# Editing a nanobody against a CinA C-terminal domain-containing protein

The nanobody covered a surface formed by a β-strand, an adjoining loop and neighbouring helices on its target, a CinA C-terminal domain-containing protein from Bacteroidota. All structures and effects on binding were computed, not measured.

Target sequence: MEFQKNLLEYISQSLMTADETISVVESVTSGCLQLAFSQMPNASLFYKGGITTYTMAEKVRLLNVDPDEAEECDCVSENIAETMALNVARLFESDWSIATTGYCTPIRNSSYKIFAYFSFAYKGEIVLTKKLELHPKTQALNAQLYYTEFILGCFKSEINQLLILK

Starting nanobody: QVQLVESGGGLVQPGGSLRLSCAASGFTFSNHKMNWVRQPPGKGLEWVSGILSVRNKKTYADSVEGRFTIIRDNDKKMVYLQMTSLKTEDTAVYYCARYYSSDSSGSFRHEGQGTQVTVSS

Predicted starting complex, target first:
Amino acid sequence: MEFQKNLLEYISQSLMTADETISVVESVTSGCLQLAFSQMPNASLFYKGGITTYTMAEKVRLLNVDPDEAEECDCVSENIAETMALNVARLFESDWSIATTGYCTPIRNSSYKIFAYFSFAYKGEIVLTKKLELHPKTQALNAQLYYTEFILGCFKSEINQLLILK
Amino acid sequence: QVQLVESGGGLVQPGGSLRLSCAASGFTFSNHKMNWVRQPPGKGLEWVSGILSVRNKKTYADSVEGRFTIIRDNDKKMVYLQMTSLKTEDTAVYYCARYYSSDSSGSFRHEGQGTQVTVSS
Repeated sequence: MEFQKNLLEYISQSLMTADETISVVESVTSGCLQLAFSQMPNASLFYKGGITTYTMAEKVRLLNVDPDEAEECDCVSENIAETMALNVARLFESDWSIATTGYCTPIRNSSYKIFAYFSFAYKGEIVLTKKLELHPKTQALNAQLYYTEFILGCFKSEINQLLILK
Repeated sequence: QVQLVESGGGLVQPGGSLRLSCAASGFTFSNHKMNWVRQPPGKGLEWVSGILSVRNKKTYADSVEGRFTIIRDNDKKMVYLQMTSLKTEDTAVYYCARYYSSDSSGSFRHEGQGTQVTVSS
């Protein structure tokens, strides 16, 4: 399993140059983002770690997700992703964070669609939250990999805007 | 429900000044980066400026740097865009937004109606 080398190198170099750190929290991508960050050159200098909060109970317990809101949306919403991003950054004391929550298989709770929300926080503020929808015939592992690569591409763009452009 | 209400647009001469305002409600304003984006006539969306609450971090597109200033007031839940040295190329509908991604088929949905700025002799 291999992500685009140039993308990983760019993110690594940008975070090291800024002397800033990142943590991640996943649900639907279930370790794919954590794997991608661990493969970046010099990851130990900027990657503080990550967690996978797979169930509602763990999102509530570890990341202070509101249980009523989580039940209402099956943990899949813009606001849930934002809460996860803000709170994983606090948990790891990182400058940046990425959160994901969504579906990689078409089930009743997803109205038989495959989509995810992801959110980036920087120094306690949300800088991007976005929904990505995939074709419902996308195989589950391919969905997880597509989400991960798309999220990393968007993250490169946000780093460029906030850390490199004046 | 989230609402962003832009105001302050109008007709100005080249070299003139305007100040745009954006009133926000329905979300925790201080938790979000805020942006100005614009849509020139017959063209797609163009990011103009962004602002964080933390350390009052401001970023600008090259085309407006030195002429535009983004300002936020978290107590009043307001974002402003102070525009000076306006050019005809600045003619556009201006939107404030919580999110903007440059990649984007369908990634920007304006949450307000925008405000028209027309720079013309």

Residues were numbered sequentially along each chain, not by an antibody scheme. All edits were in the binder, and each mutant was built on and compared with the running best.

1. With H32→Y/K33→A, the modelled interface deteriorated relative to the starting design. Y32 kept the hydrogen bond to target E82, whereas A33 retained backbone pairing with target I126 but lost the salt bridge to E158 and the hydrogen bond to Q161. Either edit could have been responsible.

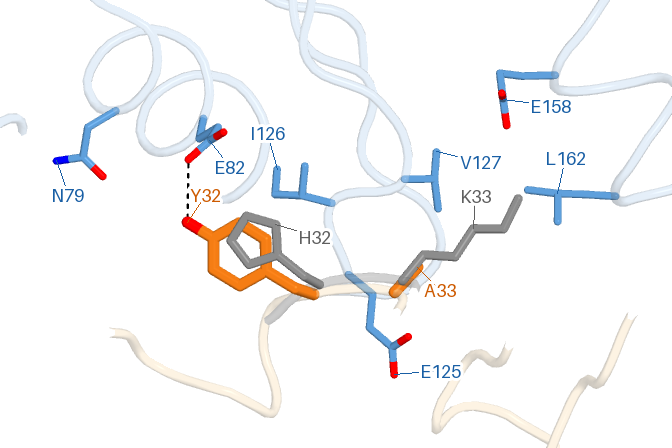
H32→Y/K33→A near target E82, I126 and E158, with old side chains gray, new ones orange and target residues blue. Throughout, dashed lines are the polar contacts of just the one model drawn; some don't hold up in repeat predictions, and the text doesn't count them.

2. R55→E was expected to enhance affinity greatly, and this mutant became the running best. R55 had placed a positive charge beside K123 in the target loop. Glutamate formed a salt bridge with that lysine, probably turning a repulsion into an attraction.

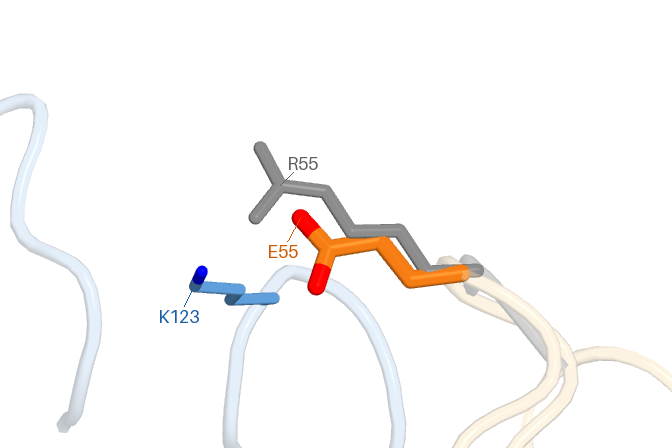
R55→E beside target K123.

3. K33→Y made the modelled interface deteriorate sharply. K33 had lain against target V127 and L162 while its charged tip engaged E158 and Q161. The mutant could not be placed reliably, so the tyrosine's contacts were unknown.

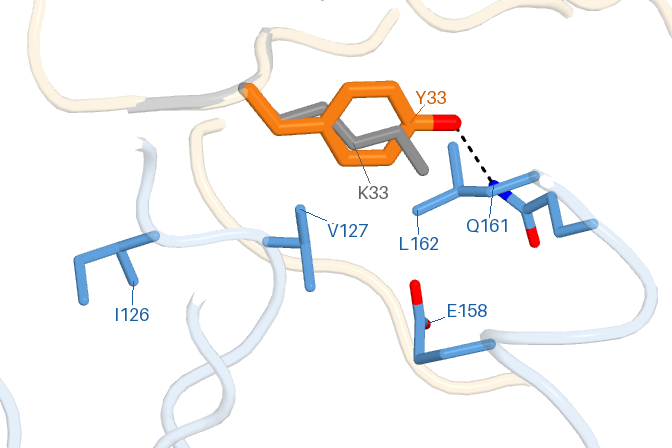
K33→Y with target V127, E158, Q161 and L162.

4. S30→H left the modelled interface essentially unchanged and was not kept. Both side chains only grazed target E125, suggesting a peripheral position.

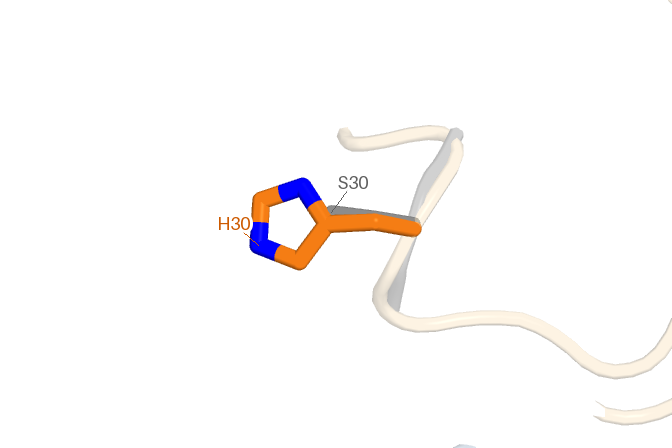
S30→H, with no target residue near enough to be drawn.

5. The pair H32→L/L52→Y was expected to reduce affinity greatly. H32 had hydrogen-bonded to target E82 and rested on I126, while L52 had lain against target Y122 and E125. No dependable binding geometry emerged, and the two effects could not be separated.

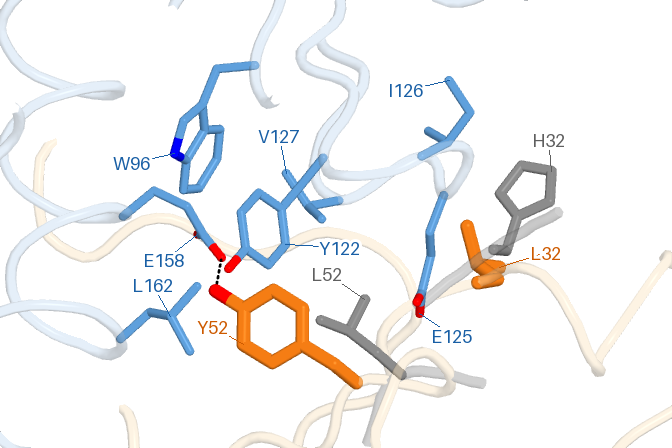
H32→L/L52→Y near target Y122, E125 and I126.

6. The modelled interface deteriorated severely with S53→Y. The backbone hydrogen bond to target E125 survived, but the serine's side-chain bond to it disappeared, as did the salt bridge from binder R72. The bulky ring may have disrupted the polar cluster around this glutamate.

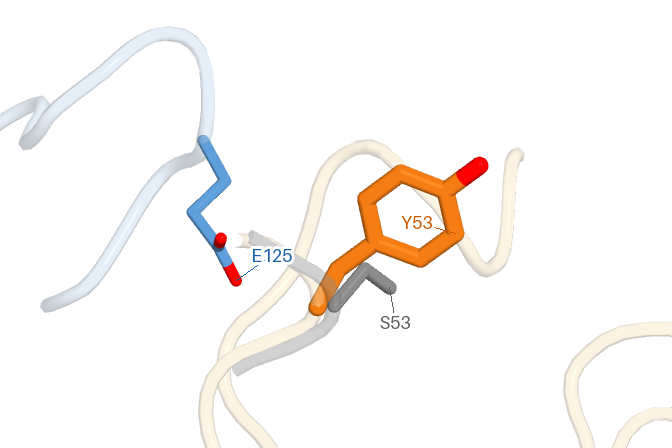
S53→Y beside target E125.

7. K57→E/D103→I was expected to reduce affinity. K57 had contacted target L162 and hydrogen-bonded to its backbone; E57 instead formed salt bridges with target K123 and K166. I103 exchanged a hydrogen bond to target S157 for packing against G153, C154 and S157. Binder S53 also lost its side-chain bond to target E125. The new contacts apparently did not offset the losses, though neither edit was tested alone.

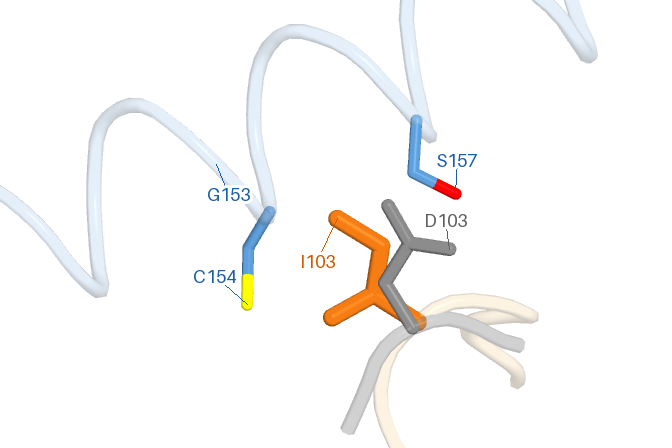
D103→I with target G153, C154 and S157.

8. After H32→N/V54→E, the modelled interface deteriorated greatly. N32 lost the hydrogen bond to target E82 and scarcely reached I126. E54 gave up the valine's packing against target K123 and its backbone bond to E125. Repulsion between the two glutamates may have contributed, as may the shorter reach of asparagine.

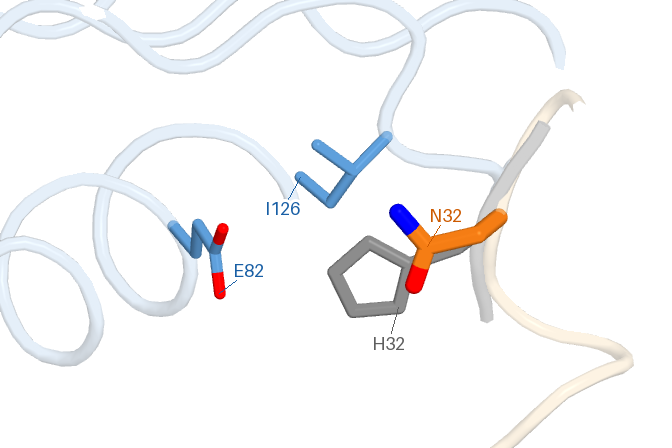
H32→N near target E82 and I126.

9. E55→G was expected to reduce affinity. Glycine lost the salt bridge to target K123 and made no lasting contact in its place. This suggested that E55 was useful in its own right, beyond having removed the arginine's repulsion.

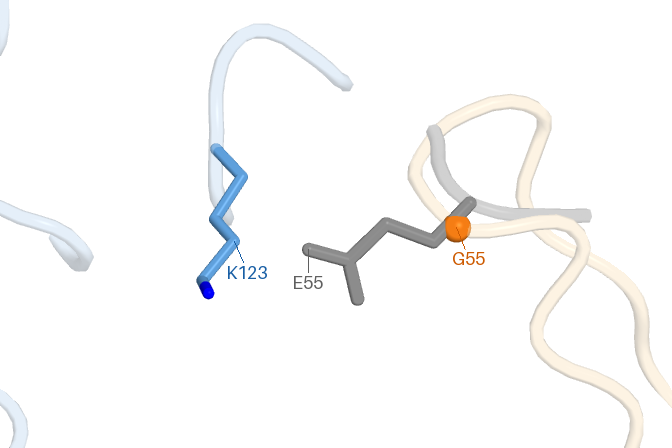
E55→G beside target K123.

10. K33→W caused a large deterioration of the modelled interface, and no reliable complex was predicted. Tryptophan could not reproduce the lysine's salt bridge to target E158, and its bulk may have been an added obstacle.

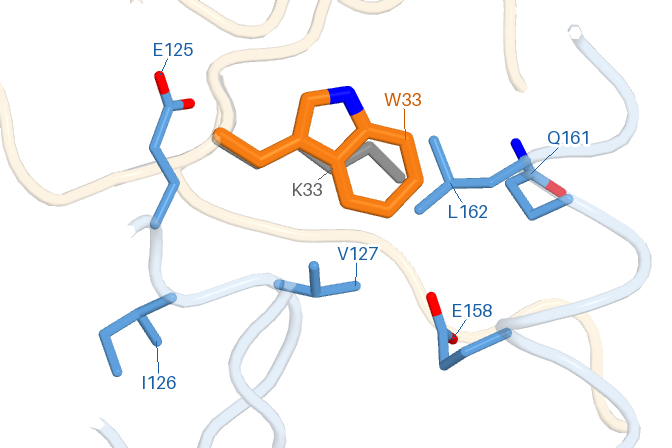
K33→W among target V127, E158, Q161 and L162.

11. With Y99→A, the modelled interface deteriorated. Y99 had hydrogen-bonded to target E82 and covered L128 and T129, whereas alanine only touched target V127 and L128. Binder K33 also lost contact with target L162. Position 99 appeared to benefit from a side chain able to hydrogen-bond.

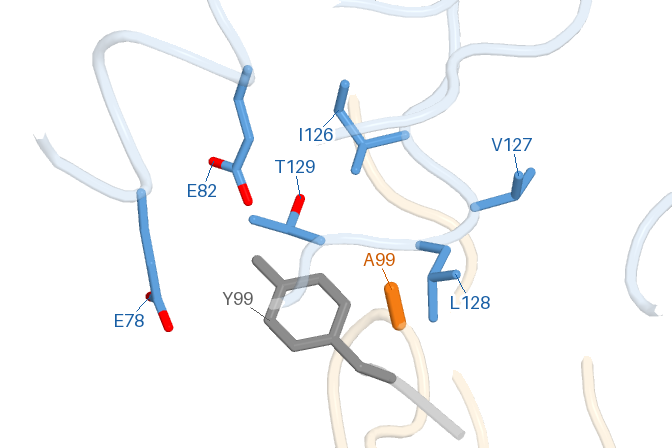
Y99→A near target E82, V127, L128 and T129.

12. D103→F improved the modelled interface and joined E55 in the running best. In place of the aspartate's hydrogen bond to target S157, the ring settled against F150, G153 and C154 on the same helix. Binder S102 took over the bond to target S157, and binder S104 gained contact with target F150. This largely nonpolar patch, where glycine leaves room, probably suited an aromatic ring better than a charge.

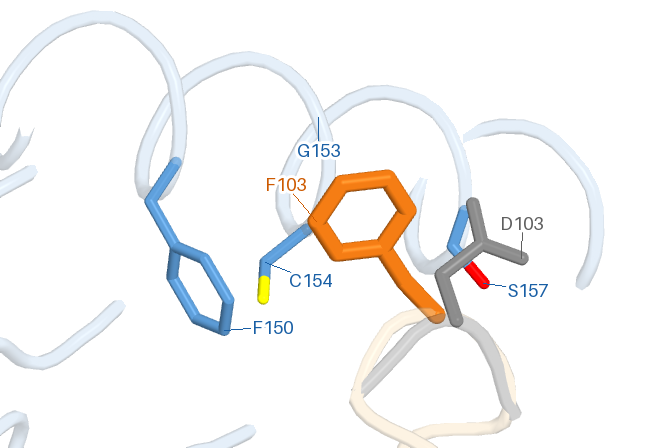
D103→F with target F150, G153, C154 and S157.

13. Together, H32→Y/F103→D were expected to reduce affinity. In the running best, H32 now contacted only target I126, and Y32 added a hydrogen bond and packing with target E82. However, D103 merely brushed the helical patch, and binder R98 lost its salt bridge to target E78. The result was consistent with undoing the preceding gain, although Y32 may have contributed.

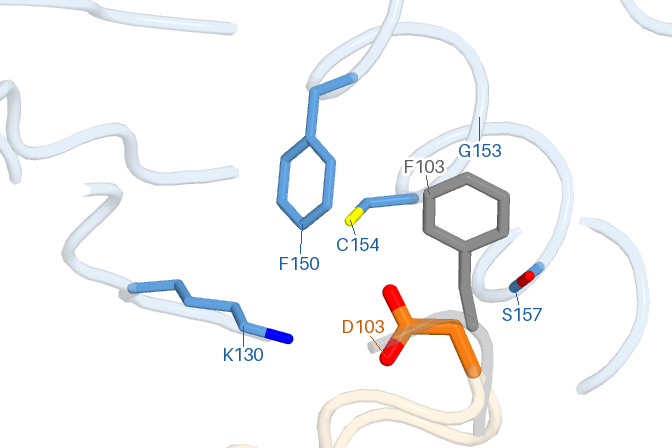
F103→D near target K130, F150, C154 and S157.

14. Y99→N/S104→D was expected to enhance affinity, and both edits entered the running best. N99 gave up the tyrosine's contacts with target E78, E82 and L128, but stayed against T129 and hydrogen-bonded to its backbone. D104 remained on target F150 and added a salt bridge to K130. These gains apparently outweighed losses elsewhere, including the salt bridge from binder R109 to target E78, but neither edit could be credited alone.

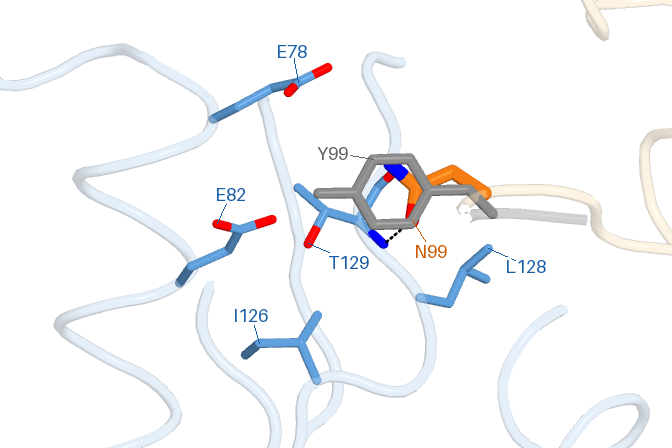
Y99→N with target E78, E82, L128 and T129.

15. With H32→Y alone, the modelled interface deteriorated. Tyrosine kept the contact with target I126 and again added packing and a hydrogen bond to E82, while binder D104 lost its packing against target K130. The contacts did not clearly explain the result.

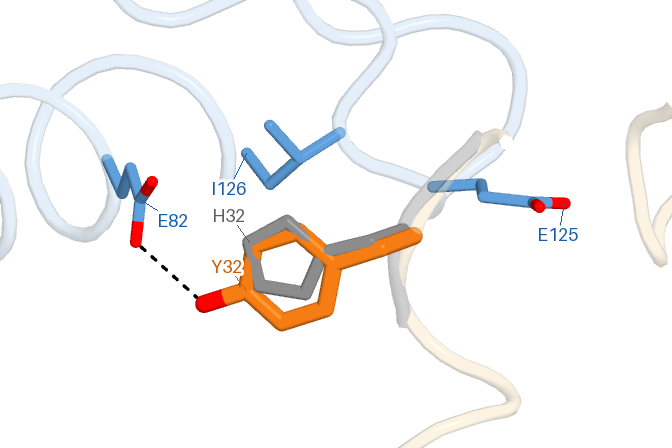
H32→Y near target E82, E125 and I126.

16. H32→Y/F103→D, now made alongside N99 and D104, was expected to reduce affinity greatly. Y32 engaged target E82 as before, but D103 left the helical patch and only skimmed target K130. Binder N99 lost its bond to the target T129 backbone, and binder D104 its packing against target K130 and F150. Because H32→Y alone had cost less, the additional decline pointed to removal of the phenylalanine.

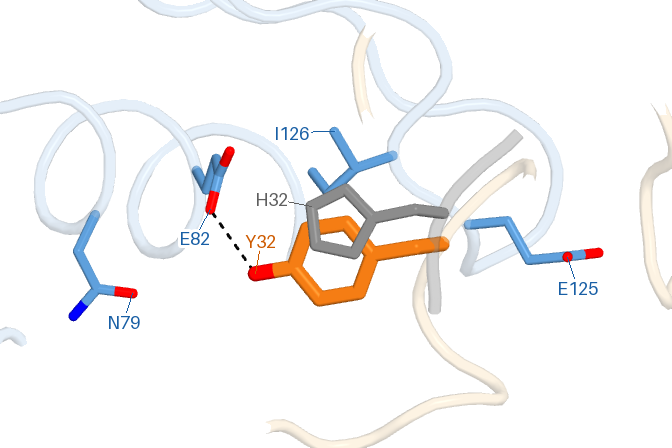
H32→Y with target N79, E82, E125 and I126.

17. When K33→Y was repeated on the updated running best, the modelled interface deteriorated. This time the tyrosine could be placed, and it preserved the contacts with target I126, V127, Q161 and L162. Only the salt bridge to target E158 was missing, which implicated the lysine's charge, a feature absent from every replacement tried there.

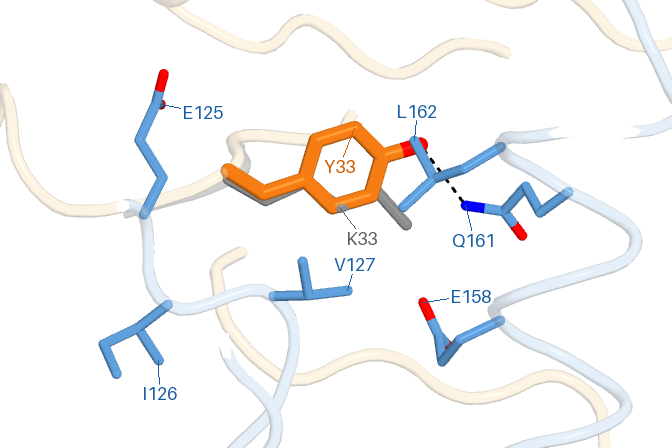
K33→Y among target I126, V127, E158, Q161 and L162.

The best design overall was mutant 14, carrying R55→E/Y99→N/D103→F/S104→D. Its modelled interface was greatly improved over the start and was predicted with confidence.

Final nanobody: QVQLVESGGGLVQPGGSLRLSCAASGFTFSNHKMNWVRQPPGKGLEWVSGILSVENKKTYADSVEGRFTIIRDNDKKMVYLQMTSLKTEDTAVYYCARNYSSFDSGSFRHEGQGTQVTVSS

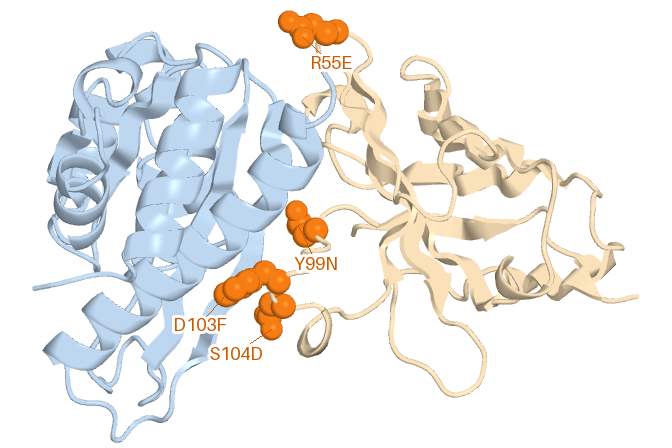
The final complex, with the target pale blue, the binder pale orange and side chains that differ from the start shown as orange spheres.

Along the target strand, the predictions favored a binder that paired its backbone with I126, through binder N31 and K33, and met the surrounding charges with opposite ones. Binder K33 matched target E158, binder E55 matched target K123, and binder R72 matched target E125, supported by a small hydroxyl side chain at binder position 53. They also favored an aromatic ring at binder position 103, over target F150, G153 and C154. A hydrogen-bonding asparagine at binder position 99 and an acid at 104, facing target T129 and K130, were favored as a pair.

The predictions argued against a positive charge or glycine at binder position 55, an uncharged residue at 33, a bulky ring at 53, alanine at 99 and aspartate at 103. They supported keeping binder H32, since tyrosine fared worse despite making more contacts locally. Binder L52, V54 and K57 were also best left in place, with less certainty, because each was changed only alongside another edit.